# Side-chain replacements in a minibinder against a PorT family protein

The target was a PorT family protein from a Flavobacteriaceae bacterium, possibly a single domain of it. The site consisted of several strands and their adjoining loops, which a 64-residue minibinder met with three helices and a loop.

Target sequence: MKKFQLFIAVALFGMTFAVAQDVSFAATAGYVSGHQKVESAGFEASGSESGVFVGGLADIAVSDKFHVQPELVFSAISDFNSLTMPIMAKFYVADSFNLQAGPTLNYVLEESGDETTNFGILVGGGAGYDFGDKWFAQARYNFQINDYYTGDASDTSNKINMLTIGVGYKFN

Starting binder sequence: ESKGQRLLRLKNEYVEAAKSGSPEAEELKEELKEAFIDLHSGIIPKKLRKRLAEQFAEKVLEAQ

This is the structural model for those sequences.
Amino acid sequence: MKKFQLFIAVALFGMTFAVAQDVSFAATAGYVSGHQKVESAGFEASGSESGVFVGGLADIAVSDKFHVQPELVFSAISDFNSLTMPIMAKFYVADSFNLQAGPTLNYVLEESGDETTNFGILVGGGAGYDFGDKWFAQARYNFQINDYYTGDASDTSNKINMLTIGVGYKFN
Amino acid sequence: ESKGQRLLRLKNEYVEAAKSGSPEAEELKEELKEAFIDLHSGIIPKKLRKRLAEQFAEKVLEAQ
Repeated sequence: MKKFQLFIAVALFGMTFAVAQDVSFAATAGYVSGHQKVESAGFEASGSESGVFVGGLADIAVSDKFHVQPELVFSAISDFNSLTMPIMAKFYVADSFNLQAGPTLNYVLEESGDETTNFGILVGGGAGYDFGDKWFAQARYNFQINDYYTGDASDTSNKINMLTIGVGYKFN
Repeated sequence: ESKGQRLLRLKNEYVEAAKSGSPEAEELKEELKEAFIDLHSGIIPKKLRKRLAEQFAEKVLEAQ
């Protein structure tokens, strides 16, 4: 009985939220550049590599000027692949131009070691521009705030920051 | 020995061998680079692995 009531309450909340929001779905693709900084024993090495991404998103218009945009994106930097989930707040500061900020969850699809994790948490921002009702472009820079290194050694870290530049197409 | 402890040990061995002019220094450099890559495996893009390991080993020696 309680589980049925909970299910009904969640369904009613979801239906209410969906009715209150305009949602557009889009596909995206673009360029990604990862800048990696690796520290071991107090000495830092860094470098950048680039690749491509493809993904999908929902653009949820909470109001005329404020949108929330969850995305699911597959990124390939050479043979280094990851699955990312940006969750961006979008603020339209002009009719076609928005500023963006939010977290990004990242999962590296390559095998990690005993003292590393596949999971990254990034935060960042960017901007977007709408070309009419369907096409848009967006660019972002995201900083990793957690560490891929999970061991106990001091002066050791492994982080990647990401630049993305892409275009998208809204189906509806 | 953890991978981080192994890397630290190899770093110290490489520095000592390089400072004394030991013929083993080049072999120890390669072992250090492998330890660096092994510690961070999968999480470094393949194209960067050797470059970052070489950069790391060079910075270790320059600090001496």

All structures and effects on binding came from computation, and none was measured. Each design made one replacement in the current lead, initially the starting binder.

(1) Phenylalanine 36, which lay against target Val38 and Ser40 from the second helix, was changed to leucine. Predicted affinity was essentially unchanged, and the replacement was not kept. Leu36 only grazed the same residues, suggesting that close aromatic packing was dispensable here.

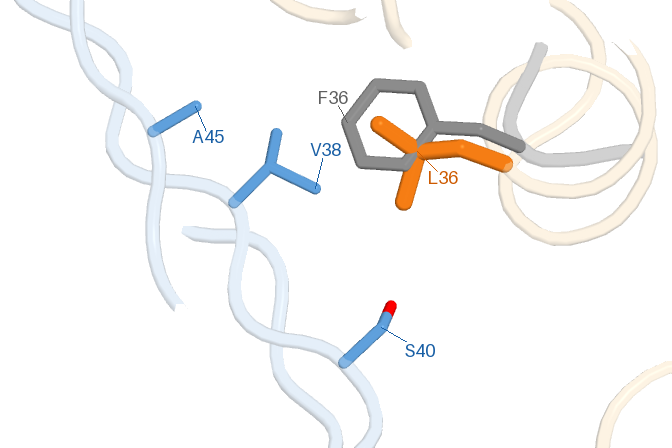
Phenylalanine 36 (gray) to leucine (orange), with target Val38, Ser40 and Ala45 (blue). In every panel, a dashed line is a polar contact in that particular model; the discussion ignores those that don't recur across predictions.

(2) Leucine 39, a second-helix residue touching target Tyr149, was changed to phenylalanine. The predicted effect was negative. The ring reached target Tyr149 and Thr156, but the binder's first helix lost contacts with target Glu115 and Ser40. The added bulk may have shifted how the binder sat.

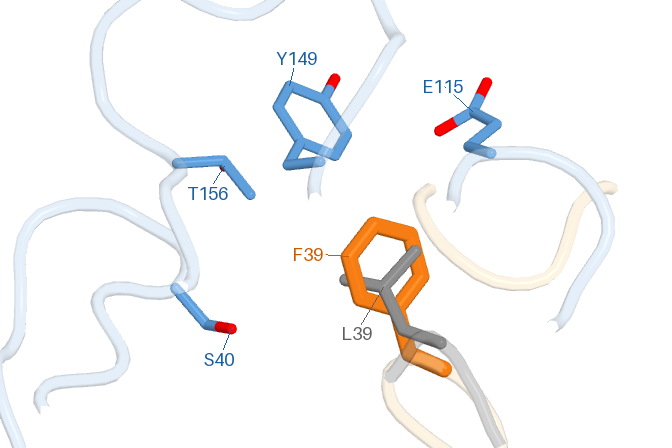
Leucine 39 to phenylalanine, with target Ser40, Glu115, Tyr149 and Thr156.

(3) In the third helix, leucine 52, which covered target Ala45 and Ser46, was changed to alanine. This was expected to reduce affinity. Ala52 scarcely reached Ala45, so a methyl group was probably too short to fill the space between helix and strand.

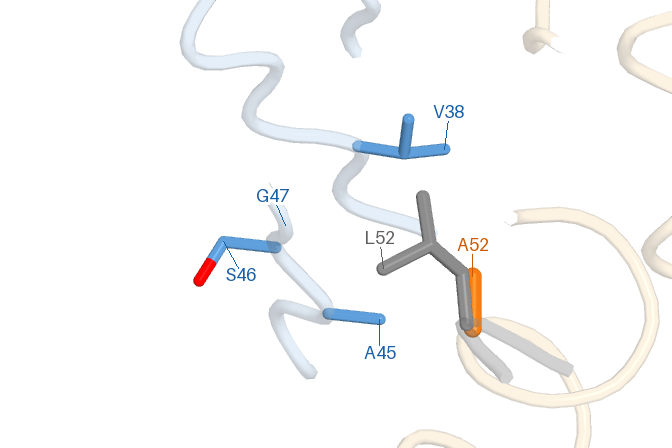
Leucine 52 to alanine, with target Val38, Ala45, Ser46 and Gly47.

(4) One turn further along, phenylalanine 56 rested on target Ser40 and Phe43 and was changed to serine. The replacement was predicted to destabilize the complex. Ser56 made only glancing contacts, and the salt bridge from binder Arg51 to target Glu49 disappeared. Loss of the ring's packing against Phe43 was a likely cause.

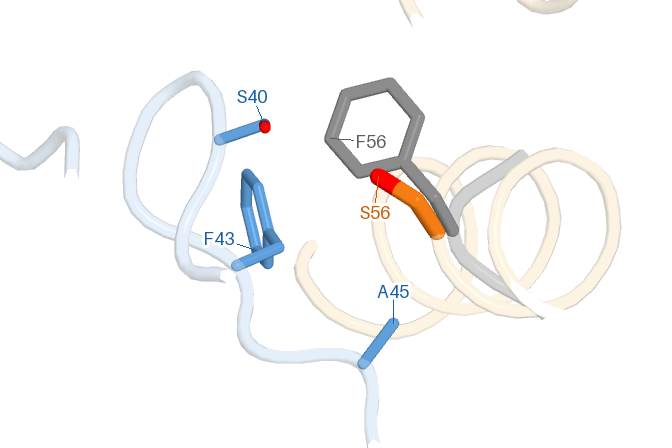
Phenylalanine 56 to serine, with target Ser40, Phe43 and Ala45.

(5) Isoleucine 43, in the binder's loop, was changed to aspartate. Its side chain had nestled among target Val108, Ser112, Thr116 and Tyr148, and its backbone had hydrogen-bonded to target Gln36. Reduced affinity was expected. Asp43 kept the backbone bond but packed only against Tyr148, and nearby hydrogen bonds to target Asn158 and Glu111 were lost. A charge probably suited this partly nonpolar pocket poorly.

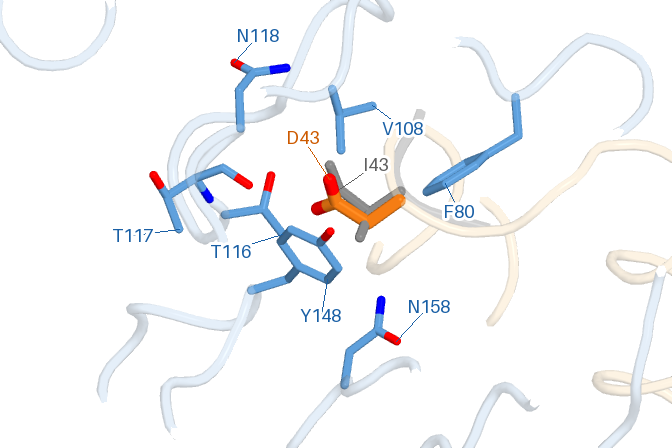
Isoleucine 43 to aspartate, with target Val108, Thr116, Tyr148 and Asn158.

(6) Phenylalanine 56, the partner of target Ser40 and Phe43, was changed to proline. The predicted effect was strongly negative. Pro56 hardly met Phe43, and distant hydrogen bonds to target Asn158 and Glu111 broke. Proline lacks the amide hydrogen that a helix uses, so distortion may have compounded the loss of the aromatic ring.

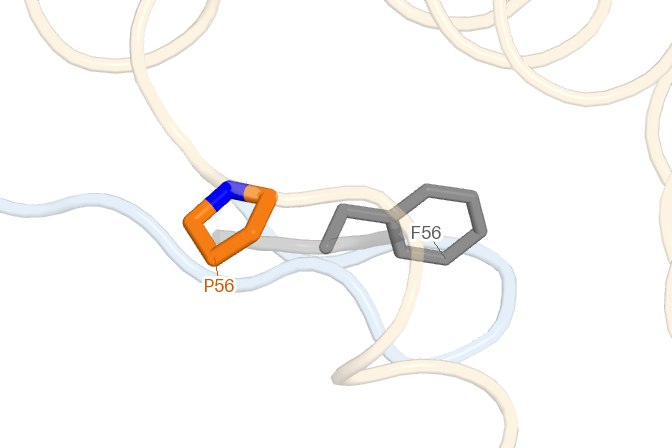
Phenylalanine 56 to proline, with the previous binder superimposed on the new pose.

(7) Serine 41, a loop residue hydrogen-bonded to the backbone of target Gly113, was changed to aspartate. This was predicted to stabilize the complex, and the design became the current lead. Asp41 lay against Gly113 and used its backbone to bond with target Gly113 and Thr116, although bonds to target Glu111 and Glu115 were lost elsewhere. No salt bridge appeared, so the gain may have reflected a better fit between the two loops.

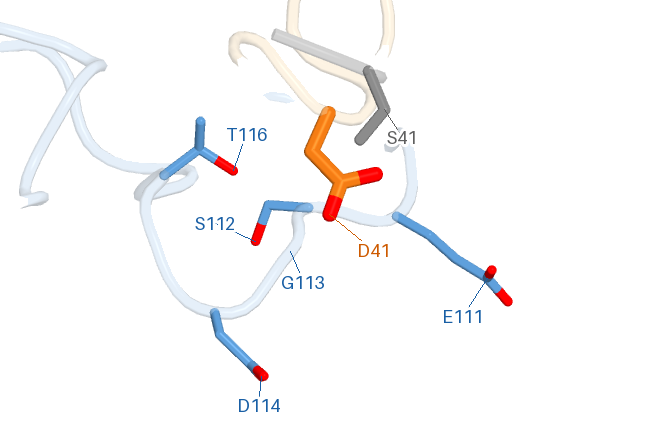
Serine 41 to aspartate, with target Glu111, Ser112, Gly113 and Thr116.

(8) Proline 45, which touched target Phe80 from the end of the loop, was changed to aspartate. The predicted effect was neutral, and proline was retained. Asp45 gained a backbone hydrogen bond to target Gln36 but sat near the like charge of target Glu49. Repulsion and the lost Phe80 contact may have offset the new bond.

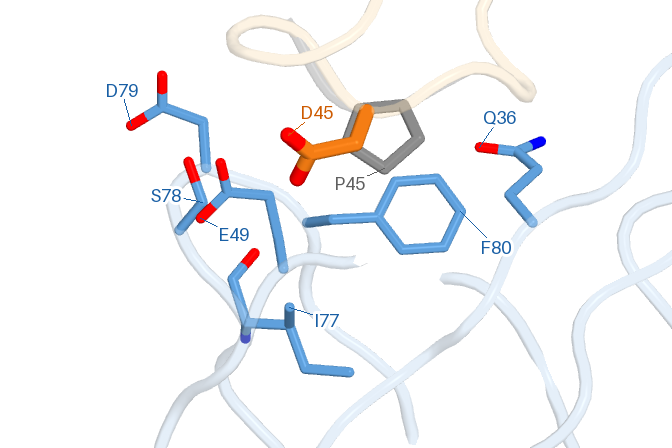
Proline 45 to aspartate, with target Gln36, Glu49 and Phe80.

(9) Histidine 40, in the second helix, was changed to phenylalanine. It had contacted target Val38 and hydrogen-bonded to target Ser40 and Asn158. The replacement was expected to reduce affinity. Phe40 touched target Val38, Tyr149, Thr156 and Asn158, but its ring could form neither hydrogen bond. Broader packing apparently did not compensate for the polar contacts.

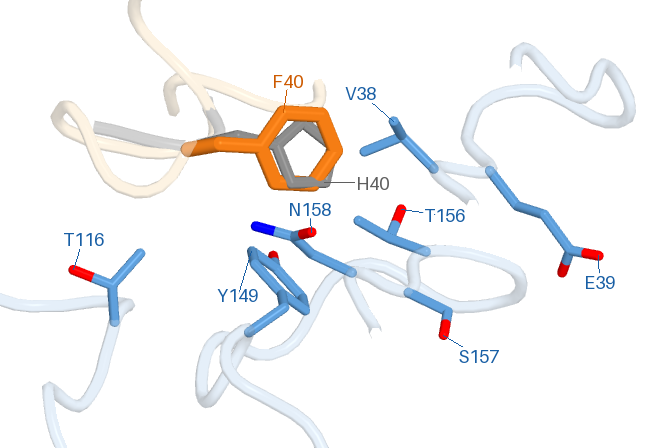
Histidine 40 to phenylalanine, with target Val38, Tyr149, Thr156 and Asn158.

(10) Phenylalanine 56, still against target Ser40 and Phe43, was changed to leucine. Marked destabilization of the complex was predicted. Leu56 kept both partners, so its own contacts did not explain the size of the effect. Binder Asp41 lost its backbone bonds and binder Ile44 left target Val38, hinting at a wider shift.

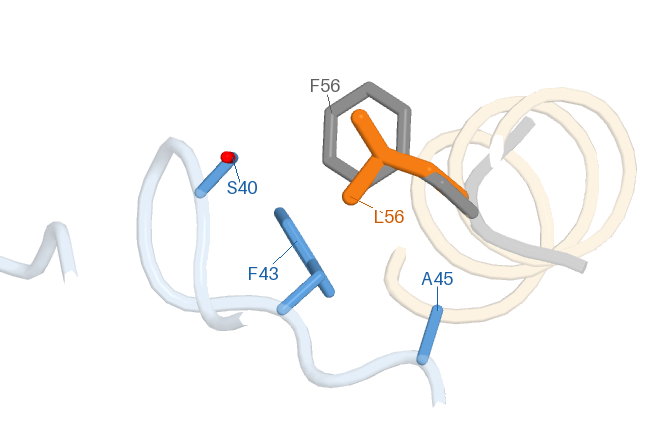
Phenylalanine 56 to leucine, with target Ser40, Phe43 and Ala45.

(11) Proline 45, whose contact was target Phe80, was changed to methionine. This was expected to enhance affinity, and Met45 joined Asp41 in the current lead. It packed among target Gly34, Ile77, Phe80 and Ile160 and made a backbone hydrogen bond to target Gln36. Aspartate had made that bond without net benefit, so the flexible side chain's reach into a hydrophobic patch was the likelier advantage.

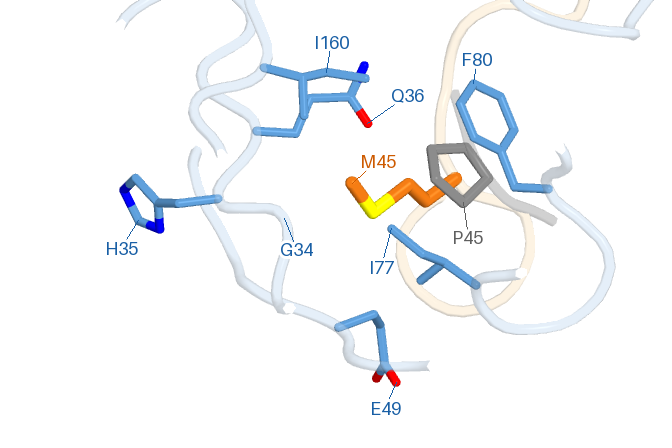
Proline 45 to methionine, with target Gly34, Gln36, Ile77, Phe80 and Ile160.

(12) In the first helix, leucine 7, which leaned on target Ser40, was changed to phenylalanine. A large negative effect was predicted. Phe7 still touched Ser40, while hydrogen bonds from binder Asp41 and Arg51 to target Thr116 and Ser48, respectively, were lost. The local contacts offered no clear explanation, though the larger ring may have fitted poorly.

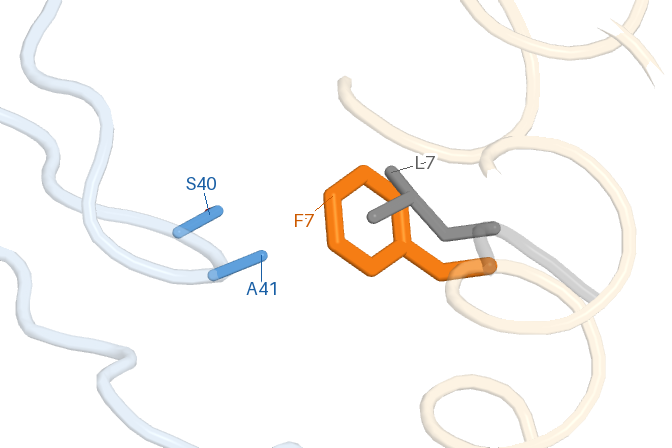
Leucine 7 to phenylalanine, with target Ser40 and Ala41.

(13) The replacement of phenylalanine 56 to leucine was repeated with Met45 present, the ring again having touched target Ser40 and Phe43. It was expected to reduce affinity sharply. Leu56 retained only Phe43, and binder Met45 lost target Ile160. Both leucine designs suggested that hydrophobicity could not substitute for the ring's shape, though the contacts left unclear why serine had cost less in the starting binder.

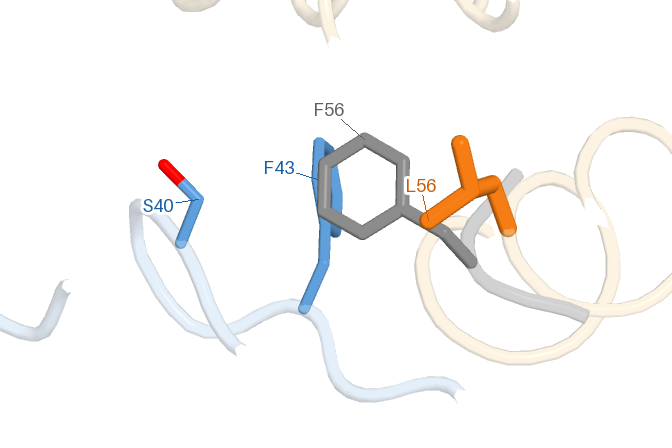
Phenylalanine 56 to leucine, with target Ser40 and Phe43.

(14) Leucine 39, in contact with target Tyr149, was changed to glutamine. The predicted effect was positive, and Gln39 was carried into the current lead. It exchanged that contact for a hydrogen bond to target Ser40, while binder His40 gained one to the backbone of target Glu39 and binder Ile44 packed against target Val38. Given the result with phenylalanine, this position seemed better served by a polar group than by more bulk.

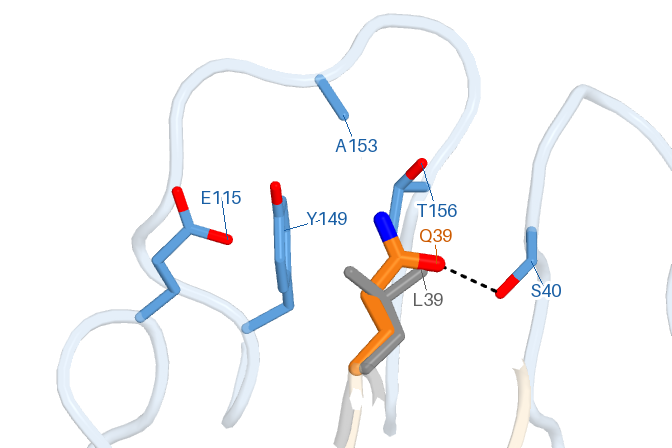
Leucine 39 to glutamine, with target Ser40, Glu115, Tyr149 and Thr156.

(15) Leucine 7, adjoining target Ser40, was changed to alanine. This was predicted to destabilize the complex greatly. Ala7 had no persistent contact with the target, and binder Phe36 and Ile43 lost target Val38 and Thr116, respectively. Because both a larger and a smaller side chain fared badly, leucine's size probably helped to seat the binder.

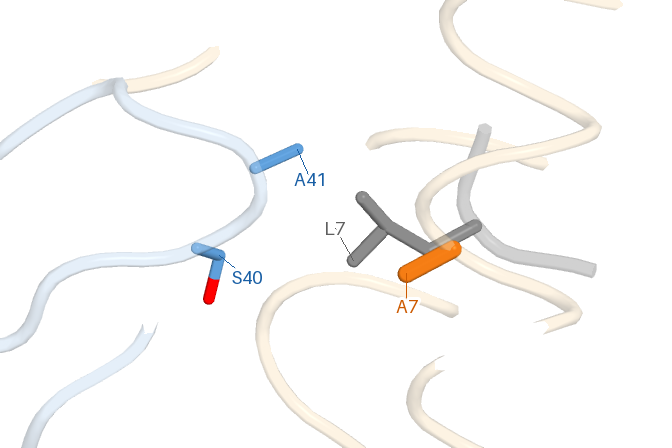
Leucine 7 to alanine, with target Ser40 and Ala41.

(16) Isoleucine 43 was changed to threonine. It had contacted target Val108, Ser112, Thr116 and Tyr148, with backbone bonds to target Gln36 and Asn158. Expected affinity stayed about level, and the current lead stood. Thr43 lost Val108 and Ser112 but kept the other contacts and added a side-chain hydrogen bond to Asn158. Unlike aspartate, threonine is uncharged and branched like isoleucine, which may explain the tolerance.

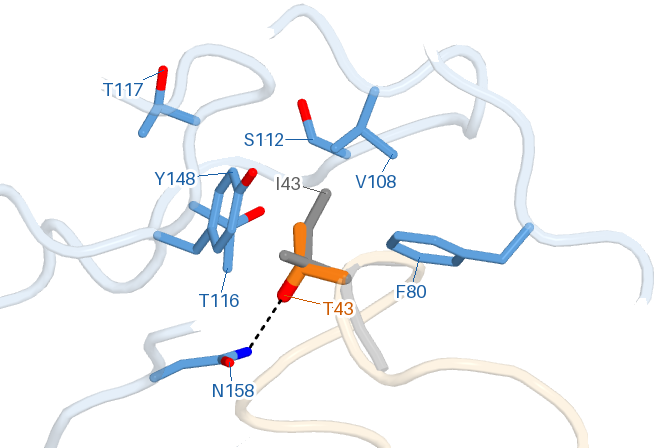
Isoleucine 43 to threonine, with target Val108, Ser112, Thr116, Tyr148 and Asn158.

The best overall was design 14, combining serine 41 to aspartate, proline 45 to methionine and leucine 39 to glutamine. Its interface was modelled with confidence, and its predicted binding was far better than that of the starting binder.

Final binder sequence: ESKGQRLLRLKNEYVEAAKSGSPEAEELKEELKEAFIDQHDGIIMKKLRKRLAEQFAEKVLEAQ

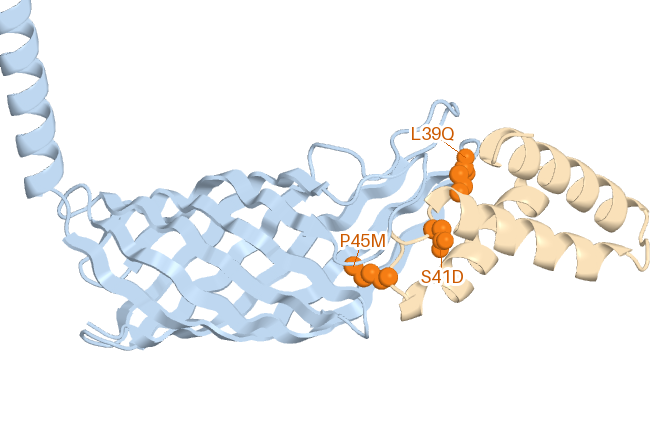
The final complex, with the target pale blue, the binder pale orange and the replaced side chains as orange spheres.

Around the binder's loop, the predictions favored methionine at 45 for the hydrophobic patch of target Ile77, Phe80 and Ile160, and an uncharged, branched residue at 43 against target Thr116 and Tyr148. They also favored aspartate at 41, although it was not among the final design's steady contacts. In the second helix they preferred hydrogen-bonding side chains, with Gln39 and His40 engaging target Ser40 and His40 also reaching target Asn158, while position 36 accepted leucine or phenylalanine. Along the target stretch from Ser40 to Ser46, they favored binder Leu7, Leu52 and the aromatic Phe56. The binder replacements to avoid, on these predictions, were aspartate at 43, phenylalanine at 39 or 40, shortening at 52 and, above all, resizing Leu7 or removing the ring of Phe56.